Target, purine nucleoside phosphorylase from Planctomycetota: MFRLSVEVEETAAAVRRRWNRRPKAGIILGTGLGSLTDGIDVEASIAYDDLPYFPQATALSHAGRLICGKLGGVDVLVMEGRFHLYEGYSLDQITLPVRVMQELGAQLLVVSNASGGMNPYYHSGDIMLMEDHINMMWRSPLVGHTDEGKLAERFPDMSSPYDRRLLKLAAKVARRESIRFHQGVYVAMSGPNYETRAEYRFLRQIGGDVVGMSTVPEVIVARQCGLQVLALSTVTNICLPDDLGRVGKYDVINAAKAAEPKLRRIVREVIREA

Starting design, a 71-residue minibinder: MTVLEQVQERLEENAEEFERVRKRARDDDDDALAEMAKIRQEFFDYYQELADGLTDDEKDEVYEAYHRLMY

The predicted pose of the binder on its target:
Amino acid sequence: MFRLSVEVEETAAAVRRRWNRRPKAGIILGTGLGSLTDGIDVEASIAYDDLPYFPQATALSHAGRLICGKLGGVDVLVMEGRFHLYEGYSLDQITLPVRVMQELGAQLLVVSNASGGMNPYYHSGDIMLMEDHINMMWRSPLVGHTDEGKLAERFPDMSSPYDRRLLKLAAKVARRESIRFHQGVYVAMSGPNYETRAEYRFLRQIGGDVVGMSTVPEVIVARQCGLQVLALSTVTNICLPDDLGRVGKYDVINAAKAAEPKLRRIVREVIREA
Amino acid sequence: MTVLEQVQERLEENAEEFERVRKRARDDDDDALAEMAKIRQEFFDYYQELADGLTDDEKDEVYEAYHRLMY
Repeated sequence: MFRLSVEVEETAAAVRRRWNRRPKAGIILGTGLGSLTDGIDVEASIAYDDLPYFPQATALSHAGRLICGKLGGVDVLVMEGRFHLYEGYSLDQITLPVRVMQELGAQLLVVSNASGGMNPYYHSGDIMLMEDHINMMWRSPLVGHTDEGKLAERFPDMSSPYDRRLLKLAAKVARRESIRFHQGVYVAMSGPNYETRAEYRFLRQIGGDVVGMSTVPEVIVARQCGLQVLALSTVTNICLPDDLGRVGKYDVINAAKAAEPKLRRIVREVIREA
Repeated sequence: MTVLEQVQERLEENAEEFERVRKRARDDDDDALAEMAKIRQEFFDYYQELADGLTDDEKDEVYEAYHRLMY
């Protein structure tokens, strides 16, 4: 059964009818990177409605457009808005764009997200370079795909899912730009509800530094497809289990605003120098 | 005194204070965590005012020490 391969080929063809360059990188924008597109020499902008098999972005601040163009002279595909499991989409739908990016020739994937900080040394507005993840969604986007593995690894190695060279490059850029950053572990939860205090304590005890509701399905598929991955998390709120009722919604907004220019600089320079 | 030497001296001073707070902290000590966060922020604010006077290699050196001593 090769239904997914057909969907990927048809979607890639739709993109190529509007933009015929081979991207070096795919970029998935989460909360905090909306202004990255201001620095792109846009050659095509395609609404998700105009792409076969693409679902719609329903989350706040996700525009639902695929931007094709140049970032710092480098050919890129940029998703302005991603899909989440809590929106009711399947893992196949969430990860289809990553397979399309690979089909179009992308060699690396850059993903951004927003997360709650469980590591007490993290502050709102900080950037965490994702060095690893823990998948507490309890599901893999690879389940149920069989002979499609002739062209993609059925049992992808996940020992180093976030590319060490890209992490070193991102860290070097952050130091050069005097940006405070961490390196750590992202825990993926399905959502949409937030975690209880006991859940935060558990997630921290098992090695999580931040928690969010995205990214990990895309990374698993990216690794199956042989893409190098850099993922950056903005700490938008602090999730300490013993901090009574402290959810700073204005801190979240301010953290996202403060981090956006920093993320833009890191992403641009990594893509240019990678 | 060079800019690098000024930054390194301040880092050492803040790191000593940080370590004293960490050593006396109990598990789940929110006051100690807040104090350590304040020490880190004070160093980084100071560093950012001086960072333009450092080479890229010098910045790498400061970050390596910062991550080793303040985490």

The site on the target runs from helical R175 and R176 through loop residues S178, I179 and R180 to F181 on a strand, and takes in a second loop carrying P120 and Y121. The binder meets it mainly with helices 2 and 3. Positions up to 71 below are the binder's, and those above 100 are the target's. However plausible, all structures and binding effects here are computed, not measured.

Trial 1 is F18V+A32I+A34Y+Q41R. F18 in helix 1 rests against Y121. In helix 2, Q41 hydrogen-bonds to R180, while A32 and A34 make no lasting contact. There is reason to expect that this set makes binding much weaker. The variant has no reliable placement on the target. Valine may fall short of Y121, and R41 may repel R180, but these effects cannot be separated.

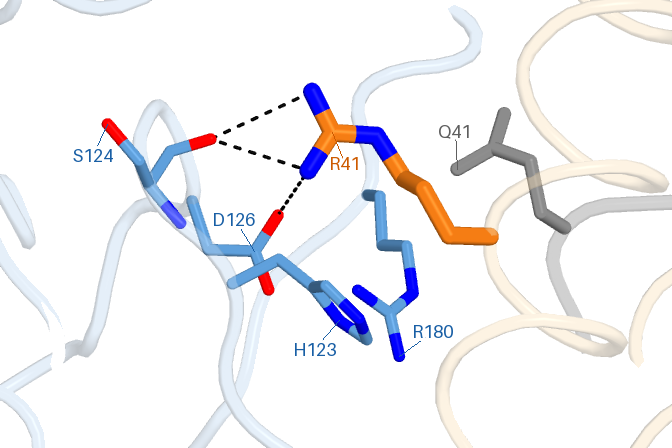
Q41R near target H123, S124, D126 and R180, with the old side chain gray, the new one orange and the target's residues blue. Throughout, dashed lines are the polar contacts of just the one model drawn; the text goes by what most predictions agree on, which may be fewer bonds.

Trial 2 is D30Y+A34K+Q41K, all in helix 2. D30 grazes D242, A34 is free, and Q41 bonds to R180. My guess from the model is that the set strengthens binding, and it becomes the current lead. Y30 lies against L240 and D243, K34 forms a salt bridge with D243, and K41 leans on H123. Binder D28 also no longer sits near D242, so better charge matching with this acidic stretch probably helps.

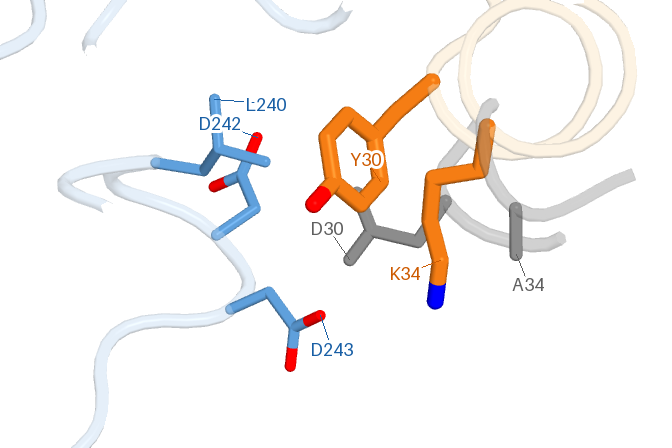
D30Y+A34K beside target L240, D242 and D243.

Trial 3 is Q48W+Y63H+Y71W. Q48 in helix 2 hydrogen-bonds to the S178 backbone. Y63 in helix 3 lies against R175 and F181 and bonds to the I179 backbone, while terminal Y71 brushes H182. The predicted interaction with the target suffers badly, and no dependable pose emerges. Tryptophan may be too bulky at 48, and histidine may cover F181 poorly.

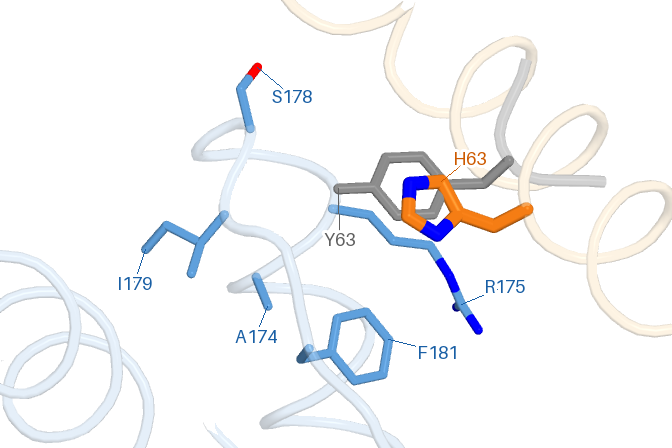
Y63H among target A174, R175, S178, I179 and F181.

Trial 4 is A37W+K41Q+D56W+D60Y. A37 sits against Y121 and K41 against H123. In helix 3, D56 forms a salt bridge with R176, and D60 with both R175 and R176. For the modelled complex, this is a strongly affinity-reducing change. The pose is unresolved. Glutamine at 41 was tolerated at the start, so the likelier causes are crowding at 37 and the loss of two acids facing arginines.

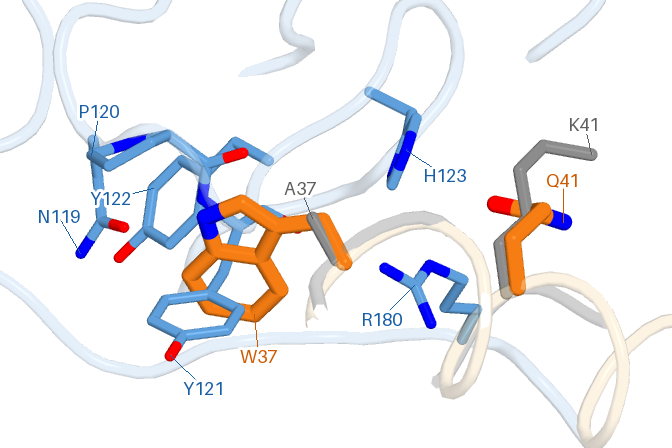
A37W+K41Q, laid onto the earlier design's pose, near target P120, Y121, H123 and R180.

Trial 5 is L33H+K38D+E64D. L33 in helix 2 contacts P120 and Y121, whereas K38 and E64 have no steady partner. There is reason to expect stronger binding, and all three substitutions enter the current lead. H33 keeps both contacts and adds a hydrogen bond to Y121, D38 bonds to H123, and D64 pairs with R175. Each supplies a polar interaction, and any of them could contribute.

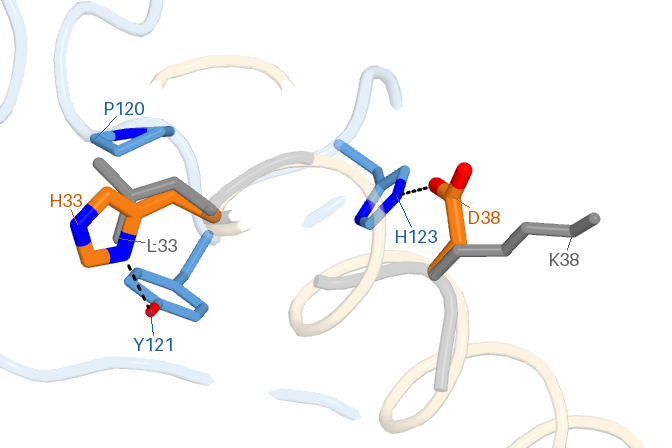
L33H+K38D beside target P120, Y121 and H123.

Trial 6 is K23A+A37G. K23 in helix 1 has no regular contact, and A37 rests on Y121. My guess is that the pair strengthens binding, so it is carried forward. A23 stays out of the interface, and G37 only skims P120, Y121 and H123. K41 gains contact with R180, but the K59–S178 and Y63–I179 hydrogen bonds go. Glycine may let the helix settle closer, though the contacts do not clearly explain the gain.

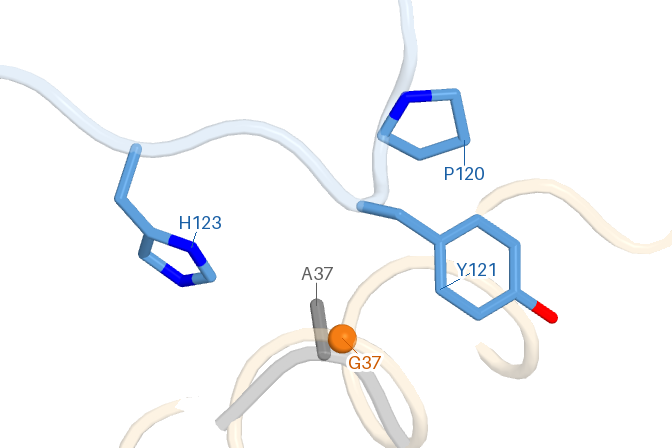
A37G facing target P120, Y121 and H123.

Trial 7 is M36F+F44G+D64E. In helix 2, M36 touches Y121 and F44 spans S178, I179 and R180. D64 pairs with R175. The computed interaction suffers severely, leaving no trustworthy pose. Earlier leads tolerated E64, so suspicion falls on removing the ring at 44, which could also loosen the helix, or on fitting a rigid ring at 36.

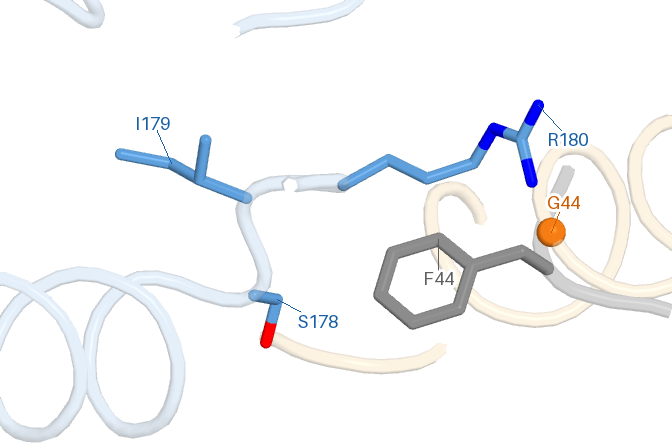
F44G, laid onto the earlier design's pose, opposite target S178, I179 and R180.

Trial 8 is K34E+Q48H+D56L+K59S. K34 now lies against L240, Q48 bonds to the S178 backbone, D56 pairs with R176, and K59 bonds to the R176 backbone. In complex with the target, the variant is predicted to lose a great deal of affinity. Its placement is uncertain. Several polar contacts are probably lost together, and E34 would bring negative charge toward D242 and D243.

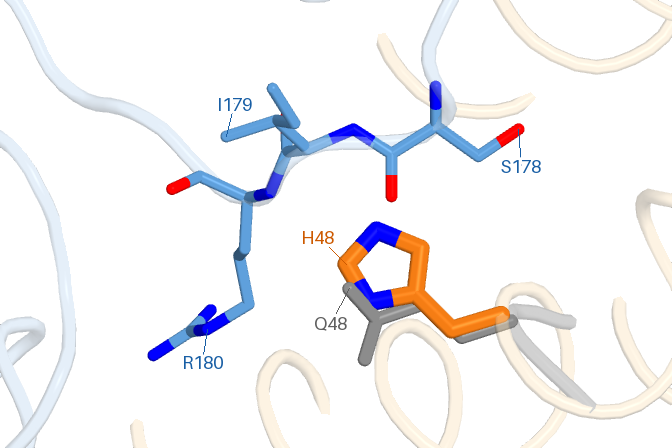
Q48H, laid onto the earlier design's pose, near target S178, I179 and R180.

Trial 9 is D38E+R40Y+F44Y, all in helix 2. D38 bonds to H123, R40 lies along Y121, and F44 covers S178 through R180. There is reason to expect much weaker binding. E38 keeps the H123 bond, Y40 contacts R180 instead of Y121, and Y44 hydrogen-bonds to the backbone from S178 to R180. Meanwhile H33 stops packing against Y121, and Y47 against S178. The new bonds may come at the cost of the surrounding fit.

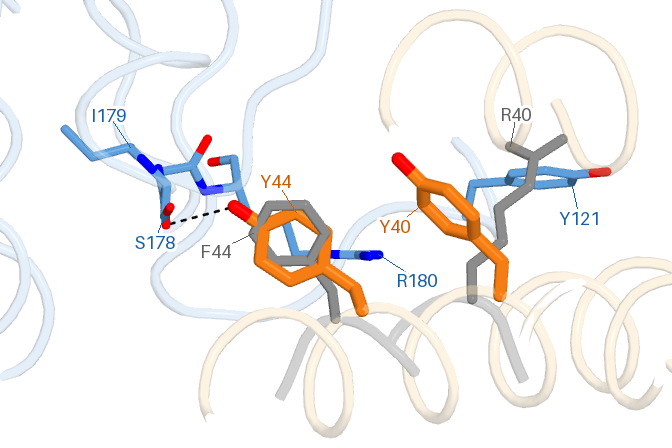
F44Y+R40Y with target Y121, S178, I179 and R180.

Trial 10 is Y47E+A51L, both in helix 2. Y47 rests against S178 and hydrogen-bonds to it, while A51 just reaches the same residue. My guess is that the pair weakens binding sharply. No convincing pose is found. Glutamate gives up the ring's broad surface, and leucine may need more room than is available.

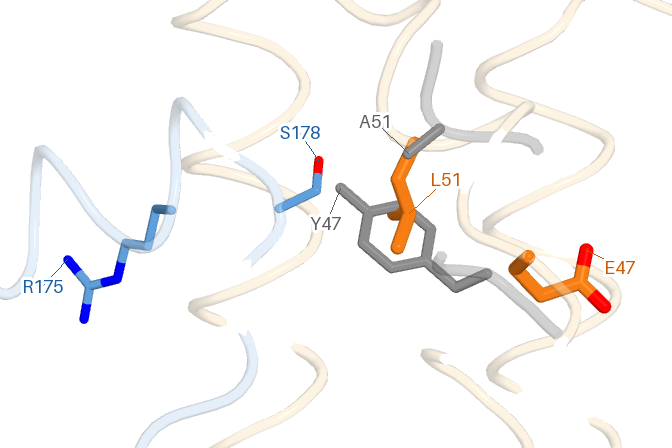
Y47E+A51L near target R175 and S178.

Trial 11 is R40Q+Y66F+H67N+Y71P. R40 contacts Y121, Y66 in helix 3 grazes R180, and H67 and Y71 have no stable partner. The interaction is predicted to benefit, and this variant becomes the current lead. Q40 stays on Y121, N67 brushes R175, and F66 and P71 make no lasting contact. The K59–S178 and Y63–I179 hydrogen bonds return, though F44 loses S178 and K41 loses R180. Removing a positive charge near an arginine-rich site may help, but no substitution is tested alone.

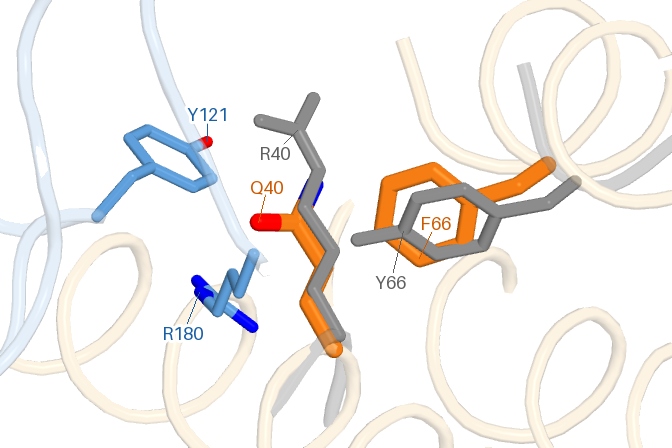
R40Q+Y66F near target Y121 and R180.

Trial 12 is D38Q+K59V. D38 bonds to H123, and K59 lies along R176, hydrogen-bonding to its backbone and to S178. For the modelled complex, this is an affinity-reducing change. Q38 only skims H123 and V59 only skims R175. The D60–R175 salt bridge and the Y63–F181 contact also go. Valine has neither lysine's reach nor its amine, and the lost hydrogen bonds at both positions probably outweigh gains elsewhere.

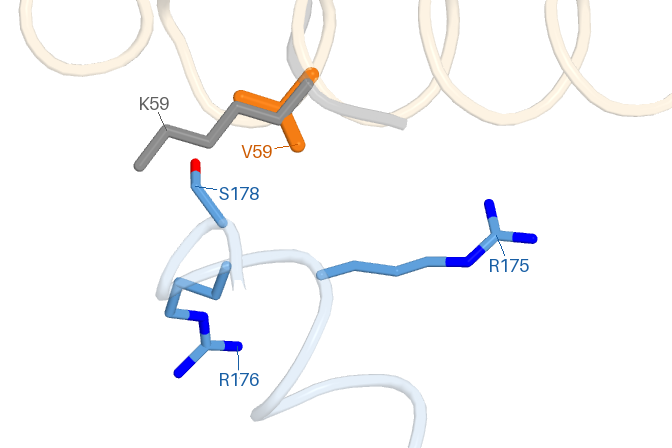
K59V beside target R175, R176 and S178.

Trial 13 is Y30L+D60E+Y63F. Y30 now only grazes P120 and D242, D60 pairs with R175, and Y63 contacts R175 and F181 while bonding to the I179 backbone. There is reason to expect binding that is neither stronger nor weaker, and the current lead stays. L30 rests against P120 and R204, E60 keeps the salt bridge, and F63 keeps both ring contacts. D64 loses R175. The hydroxyl at 63 seems dispensable, unless the other substitutions compensate.

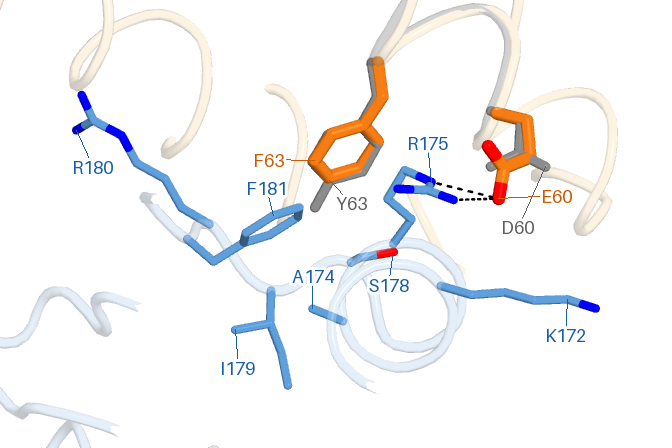
Y63F+D60E near target R175, I179 and F181.

Trial 14 is D38S+Q40L+Q48R. D38 bonds to H123, Q40 touches Y121, and Q48 bonds to the S178 backbone. My guess is that the set weakens binding, so it is not kept. L40 holds the Y121 contact, but S38 and R48 scarcely reach their partners, and K59 loses its bond to S178. The missing hydrogen bonds are the likely cost.

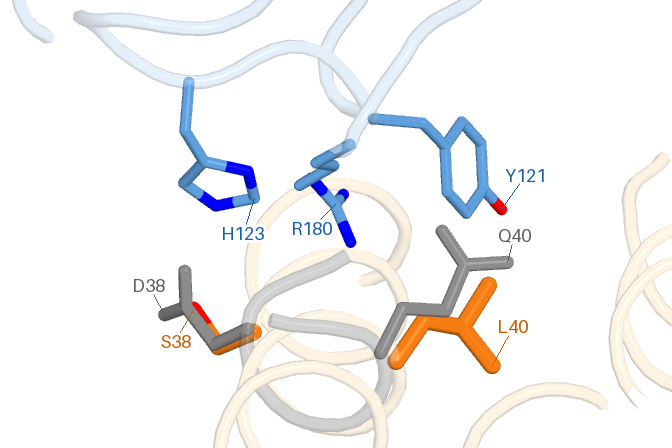
Q40L+D38S near target Y121, H123 and R180.

The best design overall comes from trial 11 and carries the substitutions of trials 2, 5, 6 and 11. It has a confidently modelled interface and is predicted to bind far better than the start.

Final design: MTVLEQVQERLEENAEEFERVRARARDDDYDAHKEMGDIQKEFFDYYQELADGLTDDEKDEVYDAFNRLMP

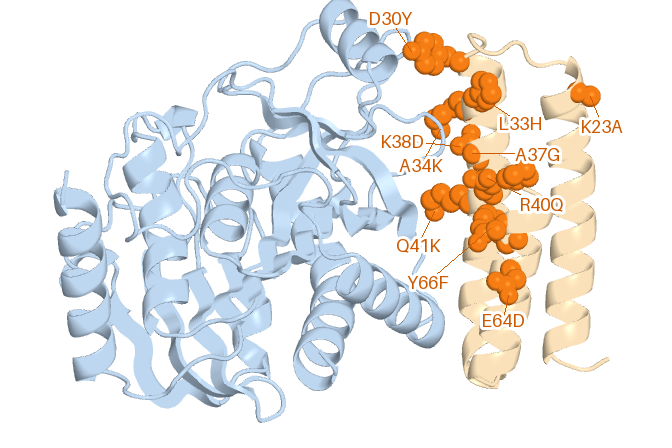
The whole final complex, target pale blue and binder pale orange, with side chains that differ from the start as orange spheres.

The predictions favor a binder that surrounds target Y121 with F18, H33, M36 and Q40, keeps position 37 very small, and meets H123 with D38 and K41. Along target S178 to F181, they favor aromatic rings at 44, 47 and 63, with glutamine at 48 for the backbone hydrogen bond. Target R175 and R176 suit acids at 56, 60 and 64, together with the long, hydrogen-bonding K59, and K34 suits the stretch around L240 and D243. Positions 30 and 60 appear to have some latitude, as does the hydroxyl at 63.

The changes to avoid are bulk at 37, loss of the rings at 18, 44 or 47, hydrophobic replacements for the helix 3 acids, and loss of the hydrogen bonds from 38, 48 and 59. Because the substitutions always come in groups, these preferences are inferences, and adding hydrogen bonds does not by itself ensure better predicted binding.